# Side-chain edits in a minibinder against a thioesterase-like protein

A surface that mixes exposed hydrophobic groups with flexible, positively charged side chains poses a double problem: a binder must cover the former without stranding the latter away from water or a polar partner. The site studied here was such a surface, on a fluoroacetyl-CoA-specific thioesterase-like domain-containing protein from Desulfarculaceae. All structures and effects were computed predictions rather than measurements.

Target sequence: MSQLTPGLKGQLGKLVETADLASAYGNPGVDVLSSMTLMTLLEGSCLRAIEGGLEPGQMTVGARMEMDHLAPTPASFTVTATAELLEVKGPKLVFAVSAHDGVEQVARGRHVRFVVEHERFFQGVTQKAAKRSEV

Starting 90-residue minibinder: SNWRVYEVERIGIFFEVDAEDDDGNEASVYLIKYADGTYVVEGFDVDDNPELYDTLAASFRNGKLLEDAPEDIKELYEDIIEEIEEFLAQ

A model of the two together, with the target as the first chain:
Amino acid sequence: MSQLTPGLKGQLGKLVETADLASAYGNPGVDVLSSMTLMTLLEGSCLRAIEGGLEPGQMTVGARMEMDHLAPTPASFTVTATAELLEVKGPKLVFAVSAHDGVEQVARGRHVRFVVEHERFFQGVTQKAAKRSEV
Amino acid sequence: SNWRVYEVERIGIFFEVDAEDDDGNEASVYLIKYADGTYVVEGFDVDDNPELYDTLAASFRNGKLLEDAPEDIKELYEDIIEEIEEFLAQ
Repeated sequence: MSQLTPGLKGQLGKLVETADLASAYGNPGVDVLSSMTLMTLLEGSCLRAIEGGLEPGQMTVGARMEMDHLAPTPASFTVTATAELLEVKGPKLVFAVSAHDGVEQVARGRHVRFVVEHERFFQGVTQKAAKRSEV
Repeated sequence: SNWRVYEVERIGIFFEVDAEDDDGNEASVYLIKYADGTYVVEGFDVDDNPELYDTLAASFRNGKLLEDAPEDIKELYEDIIEEIEEFLAQ
């Protein structure tokens, strides 16, 4: 059986830099932390929570991210994302995710990942690439 | 046993399909449908029923239904695929 059990936690922090701002993601003049950077950190914290819990040849893939971006954060703050594994149903993993900027909570949500066999999953991906070449 | 699919949910690339048999046993089956139209079973969840889990796990190899799987599992699988296709046609 895998070592994935409800209650596993992970954390990932980042100093907010200019490249992390919404203005760097195509929203000129909006010099606060991008929702895209937040989502990256939330997913990363989930990966940290399950690090070492997979068997050889397994990986996880993301299937759903739900996030409320609750408050803006300026550059030079450190944002910390946290995840907790809430449910394990066969290959399905459900996480609670949140982030805090040192002053307040700035994100909350849920993330769903699935455990898959690496080679089996990439057989399907490779078949799509082959299908494109047959045009 | 006779199985009934009672719920289909899409969770990104995955489908979660819930079924119940005539004895009240429940199973969830997790699948991906790929662009070439093929389905791959990624796993199962059953509540406190290791014999049922073993039967389901033994019915598939590399995510594909085996020809020698039990007939009720073959019928369940056909119903699962049909319900997913109906879900996608909506």

Each mutant was made from, and compared with, the best design so far, called the baseline. All edits were in the binder; residues written like Arg120 belong to the target unless labelled otherwise.

## Mutant 1

Valine 40 to isoleucine was combined with glutamate 42 to lysine. The valine had rested against Arg120, while the glutamate touched Val116 and formed a salt bridge with Arg120. The calculation strongly disfavored the pair and gave no reliable binding geometry. Charge reversal beside the arginine was a plausible cause, although neither edit was tested alone.

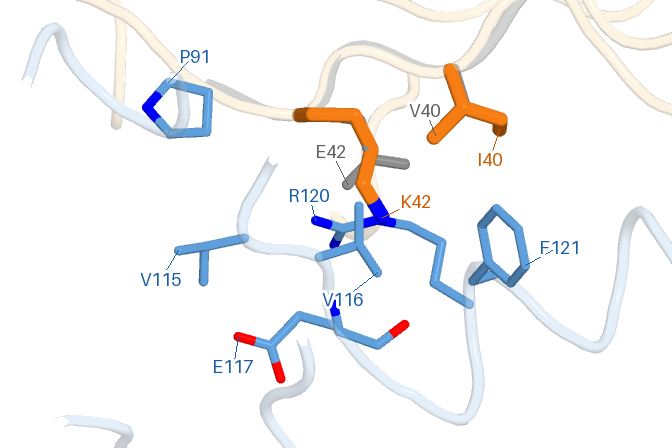
Glutamate 42 to lysine and valine 40 to isoleucine, overlaid on the baseline pose near Val116 and Arg120, with old side chains gray, new ones orange and target residues blue. The close-ups each come from a single predicted structure, whose polar contacts are dashed; a bond that most other predictions lack is treated as absent in the text.

## Mutant 2

Tyrosine 34 to phenylalanine altered a ring lying on Gly124, and glutamate 42 to arginine replaced the partner of Val116 and Arg120. Predicted affinity fell sharply. The binder could not be placed with confidence, again suggesting that a cation at position 42 suited this patch poorly.

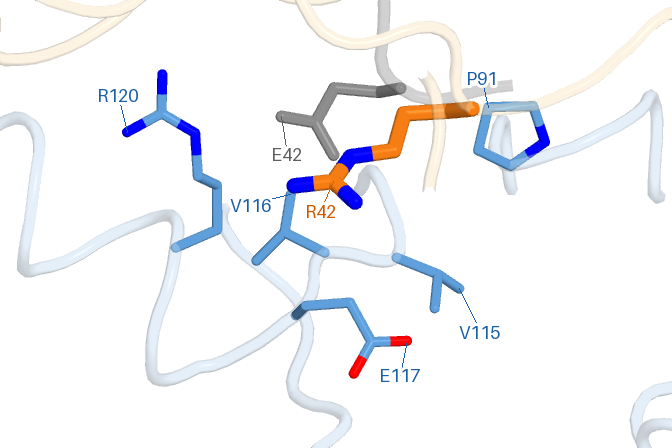
Glutamate 42 to arginine, near Val116, Glu117 and Arg120.

## Mutant 3

Tyrosine 30 to phenylalanine removed a hydroxyl from a third-strand ring that contacted Pro91, Lys92 and Phe114. The edit was favored by the calculation and entered the baseline. Phenylalanine kept those contacts and added Lys89, which also gained a salt bridge to binder Asp18. A wholly nonpolar ring probably fitted better among the target's rings and the hydrocarbon stems of its lysines.

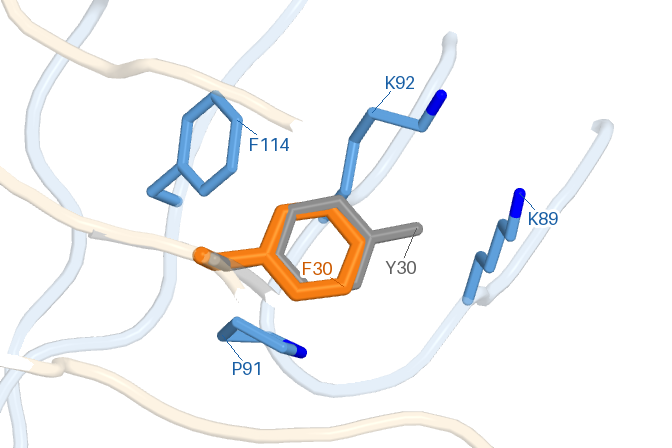
Tyrosine 30 to phenylalanine, among Lys89, Pro91, Lys92 and Phe114.

## Mutant 4

Arginine 10 to glutamine changed a first-strand residue whose backbone hydrogen-bonded to Arg64. Expected affinity was essentially unchanged, and the baseline stood. The bond persisted, as suits an interaction made by the main chain.

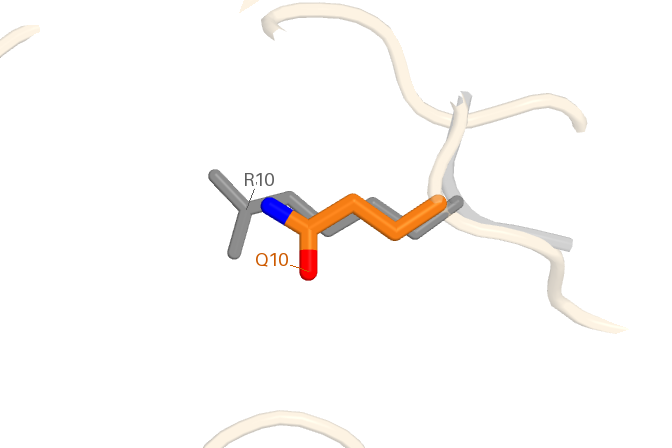
Arginine 10 to glutamine, with no target residue close enough to be drawn.

## Mutant 5

Phenylalanine 30 to tryptophan enlarged the ring beside Lys89, Pro91, Lys92 and Phe114. Asparagine 62 to aspartate changed a loop residue that touched Arg120 and hydrogen-bonded to Gln123. Together they were expected to reduce affinity. Tryptophan kept the same neighbors, but aspartate only grazed Arg120, and the salt bridges to Lys89 and a hydrogen bond to Gly90 disappeared. Either ring bulk or the weakened loop contact could have been responsible.

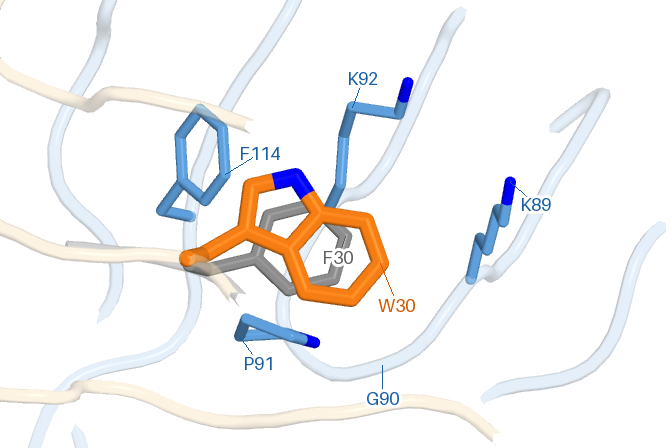
Phenylalanine 30 to tryptophan, beside Lys89, Pro91, Lys92 and Phe114.

## Mutant 6

Phenylalanine 14 to alanine truncated a second-strand residue covering Val61, Ala63, Phe114 and Val116. The calculation disfavored it. Alanine reached only Phe114, and binder Ile32 parted from Phe121. The ring had apparently buried a hydrophobic patch too broad for a methyl group.

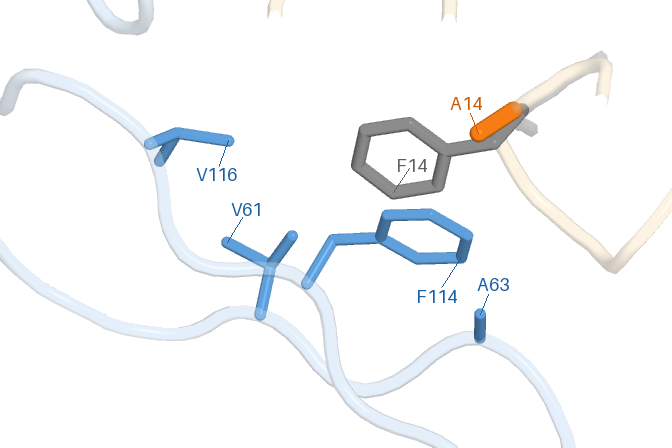
Phenylalanine 14 to alanine, facing Val61, Ala63, Phe114 and Val116.

## Mutant 7

Glycine 12 to leucine, in a loop skimming Ala63, accompanied serine 28 to glutamate, which replaced a hydrogen-bond partner of Lys89. A large loss of affinity was predicted. No dependable complex emerged, so contacts could not explain it; the loop may have needed glycine's flexibility.

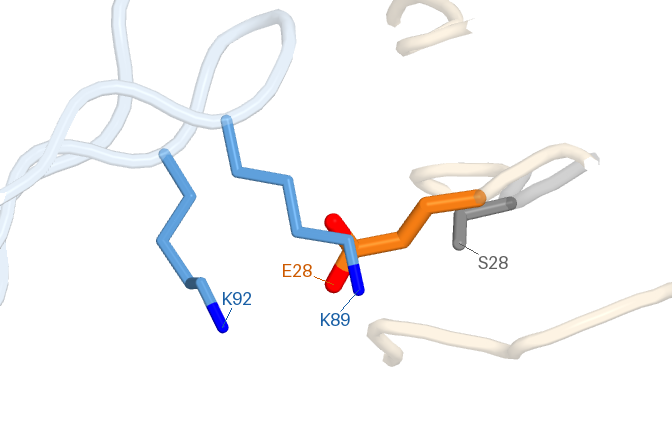
Serine 28 to glutamate, overlaid on the baseline pose near Lys89 and Lys92.

## Mutant 8

The edits were aspartate 36 to tyrosine and phenylalanine 44 to tyrosine. The aspartate had brushed Gln127 and Lys131, and the phenylalanine had lightly touched Gly90 and Pro91. The calculation showed no clear preference, and neither edit was kept. Binder Tyr36 settled against Lys131 and binder Tyr34 hydrogen-bonded to the Phe121 backbone, additions perhaps too exposed to matter.

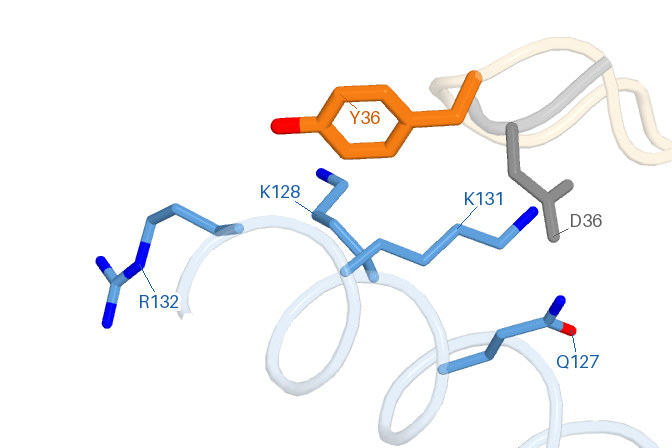
Aspartate 36 to tyrosine, near Gln127, Lys128 and Lys131.

## Mutant 9

Glutamate 16 to tyrosine and glutamate 42 to valine replaced two acids, the first paired with Lys89 and Lys92, the second paired with Arg120 and touching Val116. This mutant was expected to reduce affinity greatly. Tyrosine merely leaned on Lys89 and valine on Val116, while binder Asp18 and Asn62 also lost their partners. New hydrogen bonds to the target's helix seemingly could not offset the missing salt bridges.

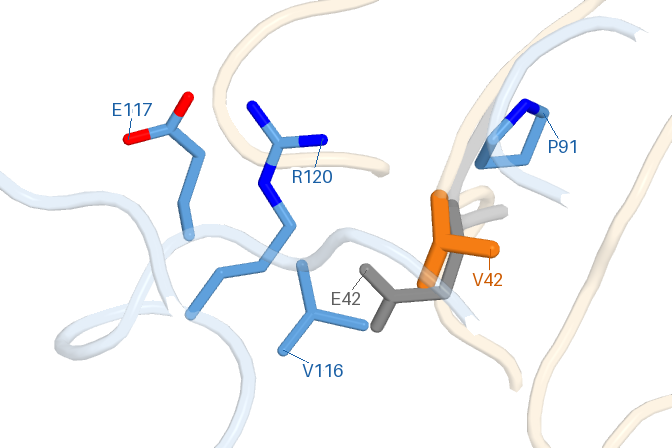
Glutamate 42 to valine, near Val116 and Arg120.

## Mutant 10

Isoleucine 11 to glutamine changed a residue lying on Val112 and Phe114, and serine 28 to tryptophan removed the hydroxyl bonded to Lys89. The combination was disfavored by the calculation. Glutamine retained only Phe114, and tryptophan lay against Lys89, which lost its salt bridge to binder Asp18. Poorer hydrophobic cover or crowding of the lysine might have explained the decline.

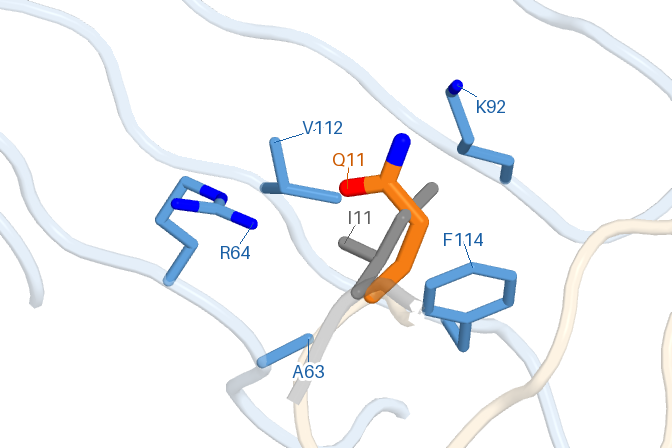
Isoleucine 11 to glutamine, near Arg64, Val112 and Phe114.

## Mutant 11

Phenylalanine 14 to leucine shrank the residue spanning Val61, Ala63, Phe114 and Val116, while serine 28 to aspartate changed the hydrogen-bond partner of Lys89. Modelled affinity dropped steeply, and the binder's placement became uncertain. The cause was unresolved, but neither mutant with an acid at position 28 had yielded a credible complex, despite the nearby lysine.

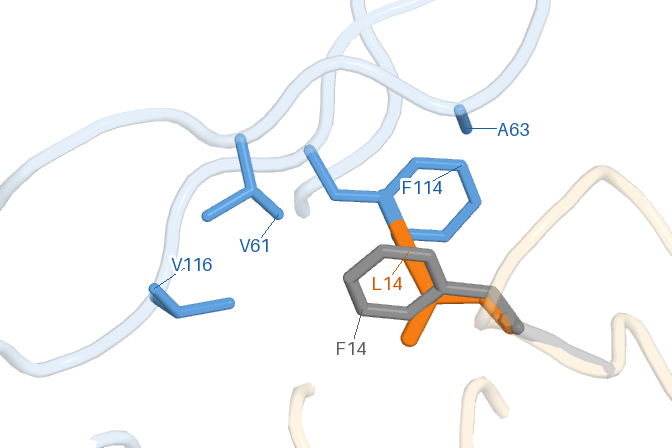
Phenylalanine 14 to leucine, with Val61, Ala63, Phe114 and Val116.

## Mutant 12

Glutamate 42 to tyrosine and aspartate 45 to alanine removed two fourth-strand charges. The glutamate had engaged Val116 and Arg120; the aspartate had touched Lys89 and hydrogen-bonded to the Gly90 backbone. The calculation strongly favored this mutant, which became the baseline.

Tyrosine lay against Val116, Arg120 and Phe121 and hydrogen-bonded to the Arg120 backbone, while alanine still touched Lys89. The backbone of binder Val41 also bonded to Arg120, although binder Asn62 largely disengaged. Burying an aromatic ring between the target's strand and helix was probably worth more than the former salt bridge.

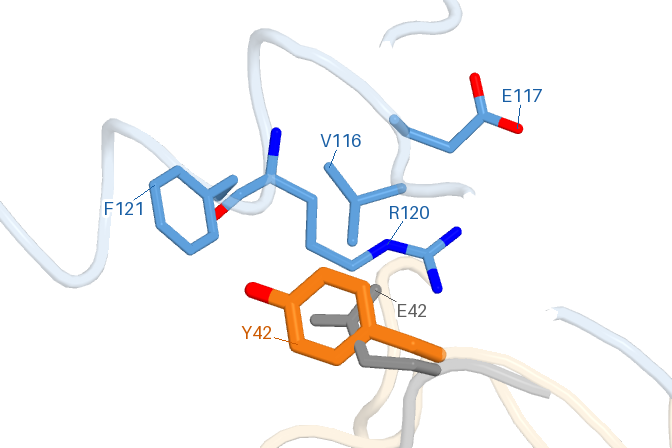
Glutamate 42 to tyrosine, beside Val116, Arg120 and Phe121.

## Mutant 13

Tyrosine 42 to glutamate withdrew the ring from Val116, Arg120 and Phe121, and asparagine 62 to aspartate altered a now marginal contact with Arg120. The pair was heavily disfavored by the calculation. The salt bridge returned, but position 42 lost Phe121 and binder Val41 lost its bond to Arg120. Because position 62 stayed marginal, the result pointed to tyrosine as the likely source of the preceding gain.

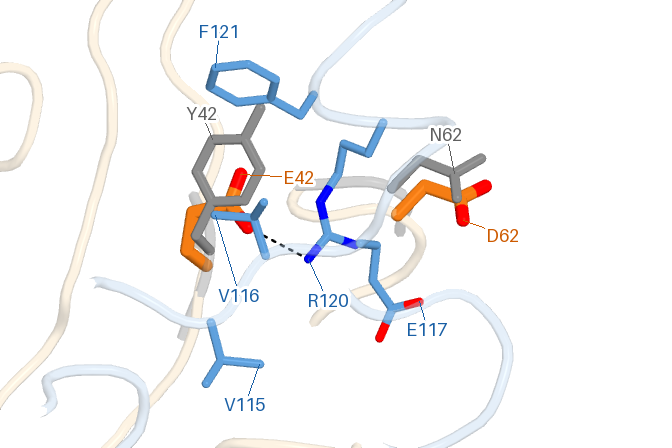
Tyrosine 42 to glutamate and asparagine 62 to aspartate, with Val116, Arg120 and Phe121.

## Mutant 14

Arginine 10 to glutamine, at the backbone link to Arg64, was joined by tyrosine 34 to tryptophan, over Gly124. These edits were expected to enhance affinity, and both were carried forward. Tryptophan spread across Phe121, Gly124 and Val125, the Arg64 link held, and binder Asn62 hydrogen-bonded to Arg120 and Gln123. Since glutamine alone had been neutral earlier, the gain probably came from the larger ring filling the space that glycine left on the helix.

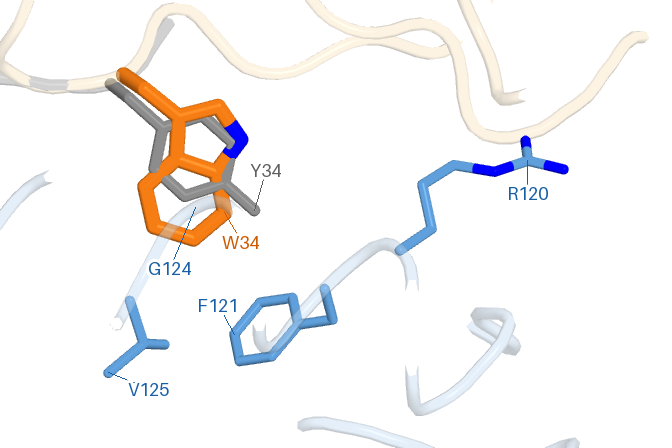
Tyrosine 34 to tryptophan, against Phe121, Gly124 and Val125.

## Mutant 15

Glutamate 9 to histidine replaced the salt-bridge partner of Arg64, and phenylalanine 14 to histidine changed the ring on Val61, Phe114 and Val116. Much weaker binding was predicted. Position 9 made no lasting contact, position 14 kept only Phe114, and contacts around Arg120 rearranged. Lost charge pairing and a polar ring on a hydrophobic patch may both have contributed.

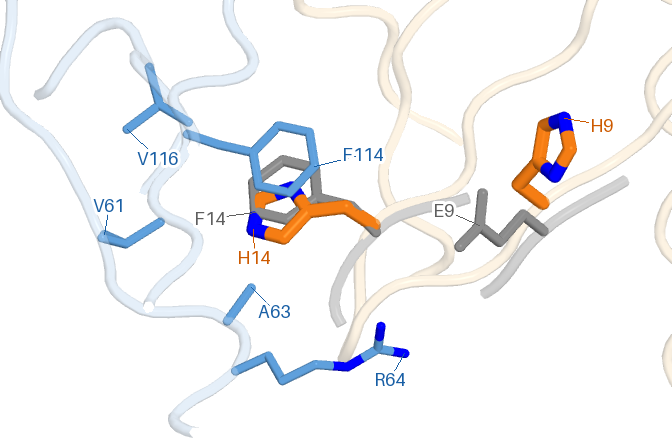
Phenylalanine 14 to histidine and glutamate 9 to histidine, with Val61, Arg64 and Phe114.

## Mutant 16

Phenylalanine 14 to leucine was paired with tyrosine 42 to phenylalanine. The old rings had shared Val116, the first also covering Val61 and Phe114, the second Arg120 and Phe121. The calculation disfavored the mutant. Position 42 kept its neighbors, whereas leucine reached only Phe114, making reduced coverage the likelier cause, though the missing hydroxyl could have mattered.

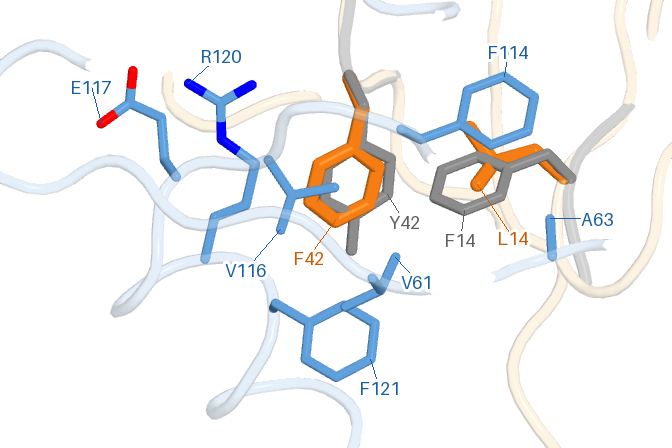
Tyrosine 42 to phenylalanine and phenylalanine 14 to leucine, with Val61, Phe114, Val116 and Phe121.

## Mutant 17

Isoleucine 11 to glutamate put a charge against Arg64, Val112 and Phe114, and tyrosine 42 to arginine replaced the ring on Val116, Arg120 and Phe121. The edits were expected to reduce affinity severely. Glutamate paired with Arg64 and arginine with Glu117, but they abandoned Val112 and Phe121, and the binder's backbone bonds to Arg64 and Arg120 broke. New salt bridges appeared to be poor substitutes for that close fit.

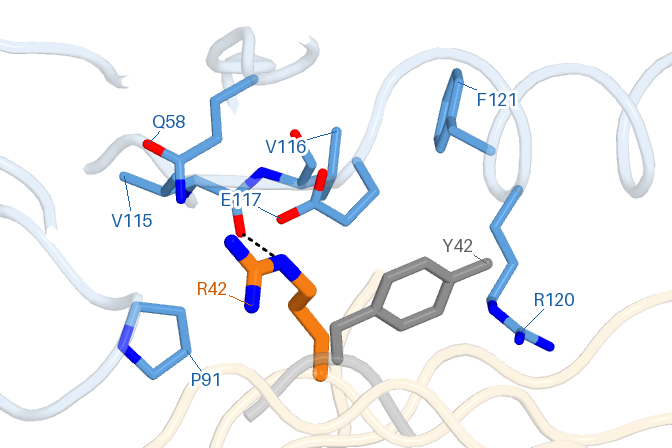
Tyrosine 42 to arginine, near Pro91, Val115, Val116 and Glu117.

## Mutant 18

Threonine 38 to isoleucine and glycine 63 to histidine changed residues that had only grazed Gln127 and Arg120, respectively. Computed affinity declined. Isoleucine found no stable partner, histidine rested on Arg120, and binder Asn62 lost its bond to Gln123. Replacing the glycine may have distorted that loop.

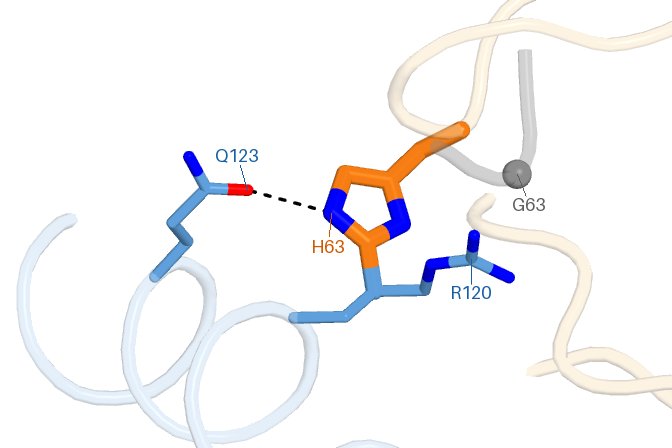
Glycine 63 to histidine, near Arg120 and Gln123.

## Mutant 19

Isoleucine 32 to phenylalanine and tyrosine 42 to phenylalanine altered neighbors of Phe121, the tyrosine also touching Val116 and Arg120. This combination was disfavored by the calculation. Position 32 lost steady contact, the ring at 42 shifted toward Pro91 and Phe114, and binder Trp34 left Val125. Added bulk or the absent hydroxyl may have unsettled packing along the helix.

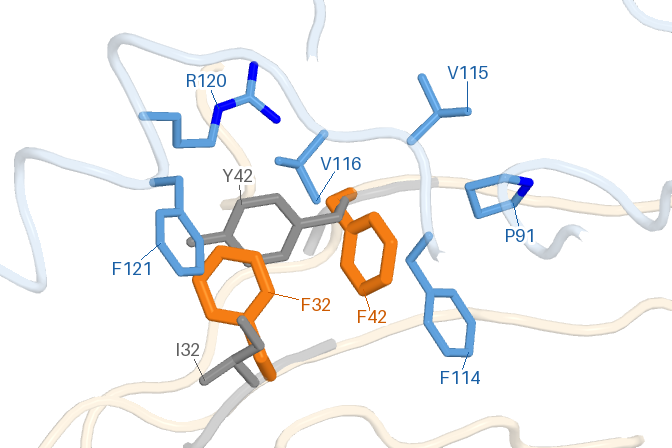
Tyrosine 42 to phenylalanine and isoleucine 32 to phenylalanine, with Pro91, Phe114, Val116 and Phe121.

## Final design and predicted preferences

Mutant 14 was the best design overall, strongly favored over the start and with a confidently predicted interface. It carried arginine 10 to glutamine, tyrosine 30 to phenylalanine, tyrosine 34 to tryptophan, glutamate 42 to tyrosine and aspartate 45 to alanine.

Final sequence: SNWRVYEVEQIGIFFEVDAEDDDGNEASVFLIKWADGTYVVYGFAVDDNPELYDTLAASFRNGKLLEDAPEDIKELYEDIIEEIEEFLAQ

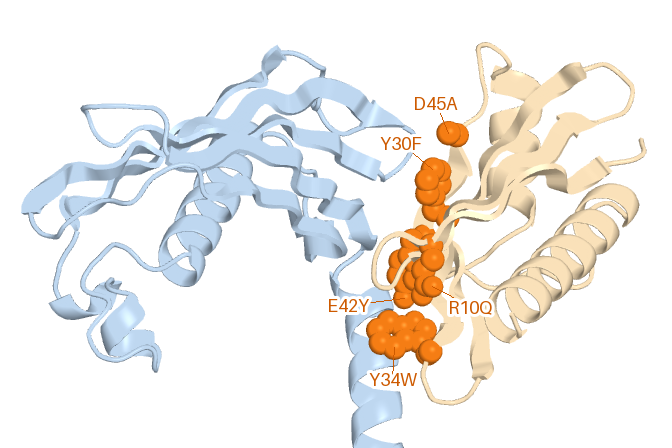
The final complex, with the target pale blue, the binder pale orange and side chains differing from the start as orange spheres.

The predictions favored an aromatic binding face. Binder Phe14 and Ile11 covered the target's strands around Phe114, and binder Phe30 fitted beside Pro91. Binder Tyr42 and Trp34, supported by binder Ile32, covered the helix around Phe121. The preferred design kept polar partners around this core: acids at binder positions 9, 16 and 18 for Arg64, Lys89 and Lys92, serine at 28 for Lys89, and asparagine at 62 for Arg120 and Gln123. Positions 10 and 41 contributed backbone hydrogen bonds.

The calculations argued against smaller side chains at binder position 14 and charged ones at 42. On the less direct evidence of paired edits, they also disfavored polar residues at 11, acids or bulk at 28, tryptophan at 30, and replacement of the loop glycines at 12 and 63. Despite the site's positive charge, they preferred well-fitted rings to additional salt bridges at its center.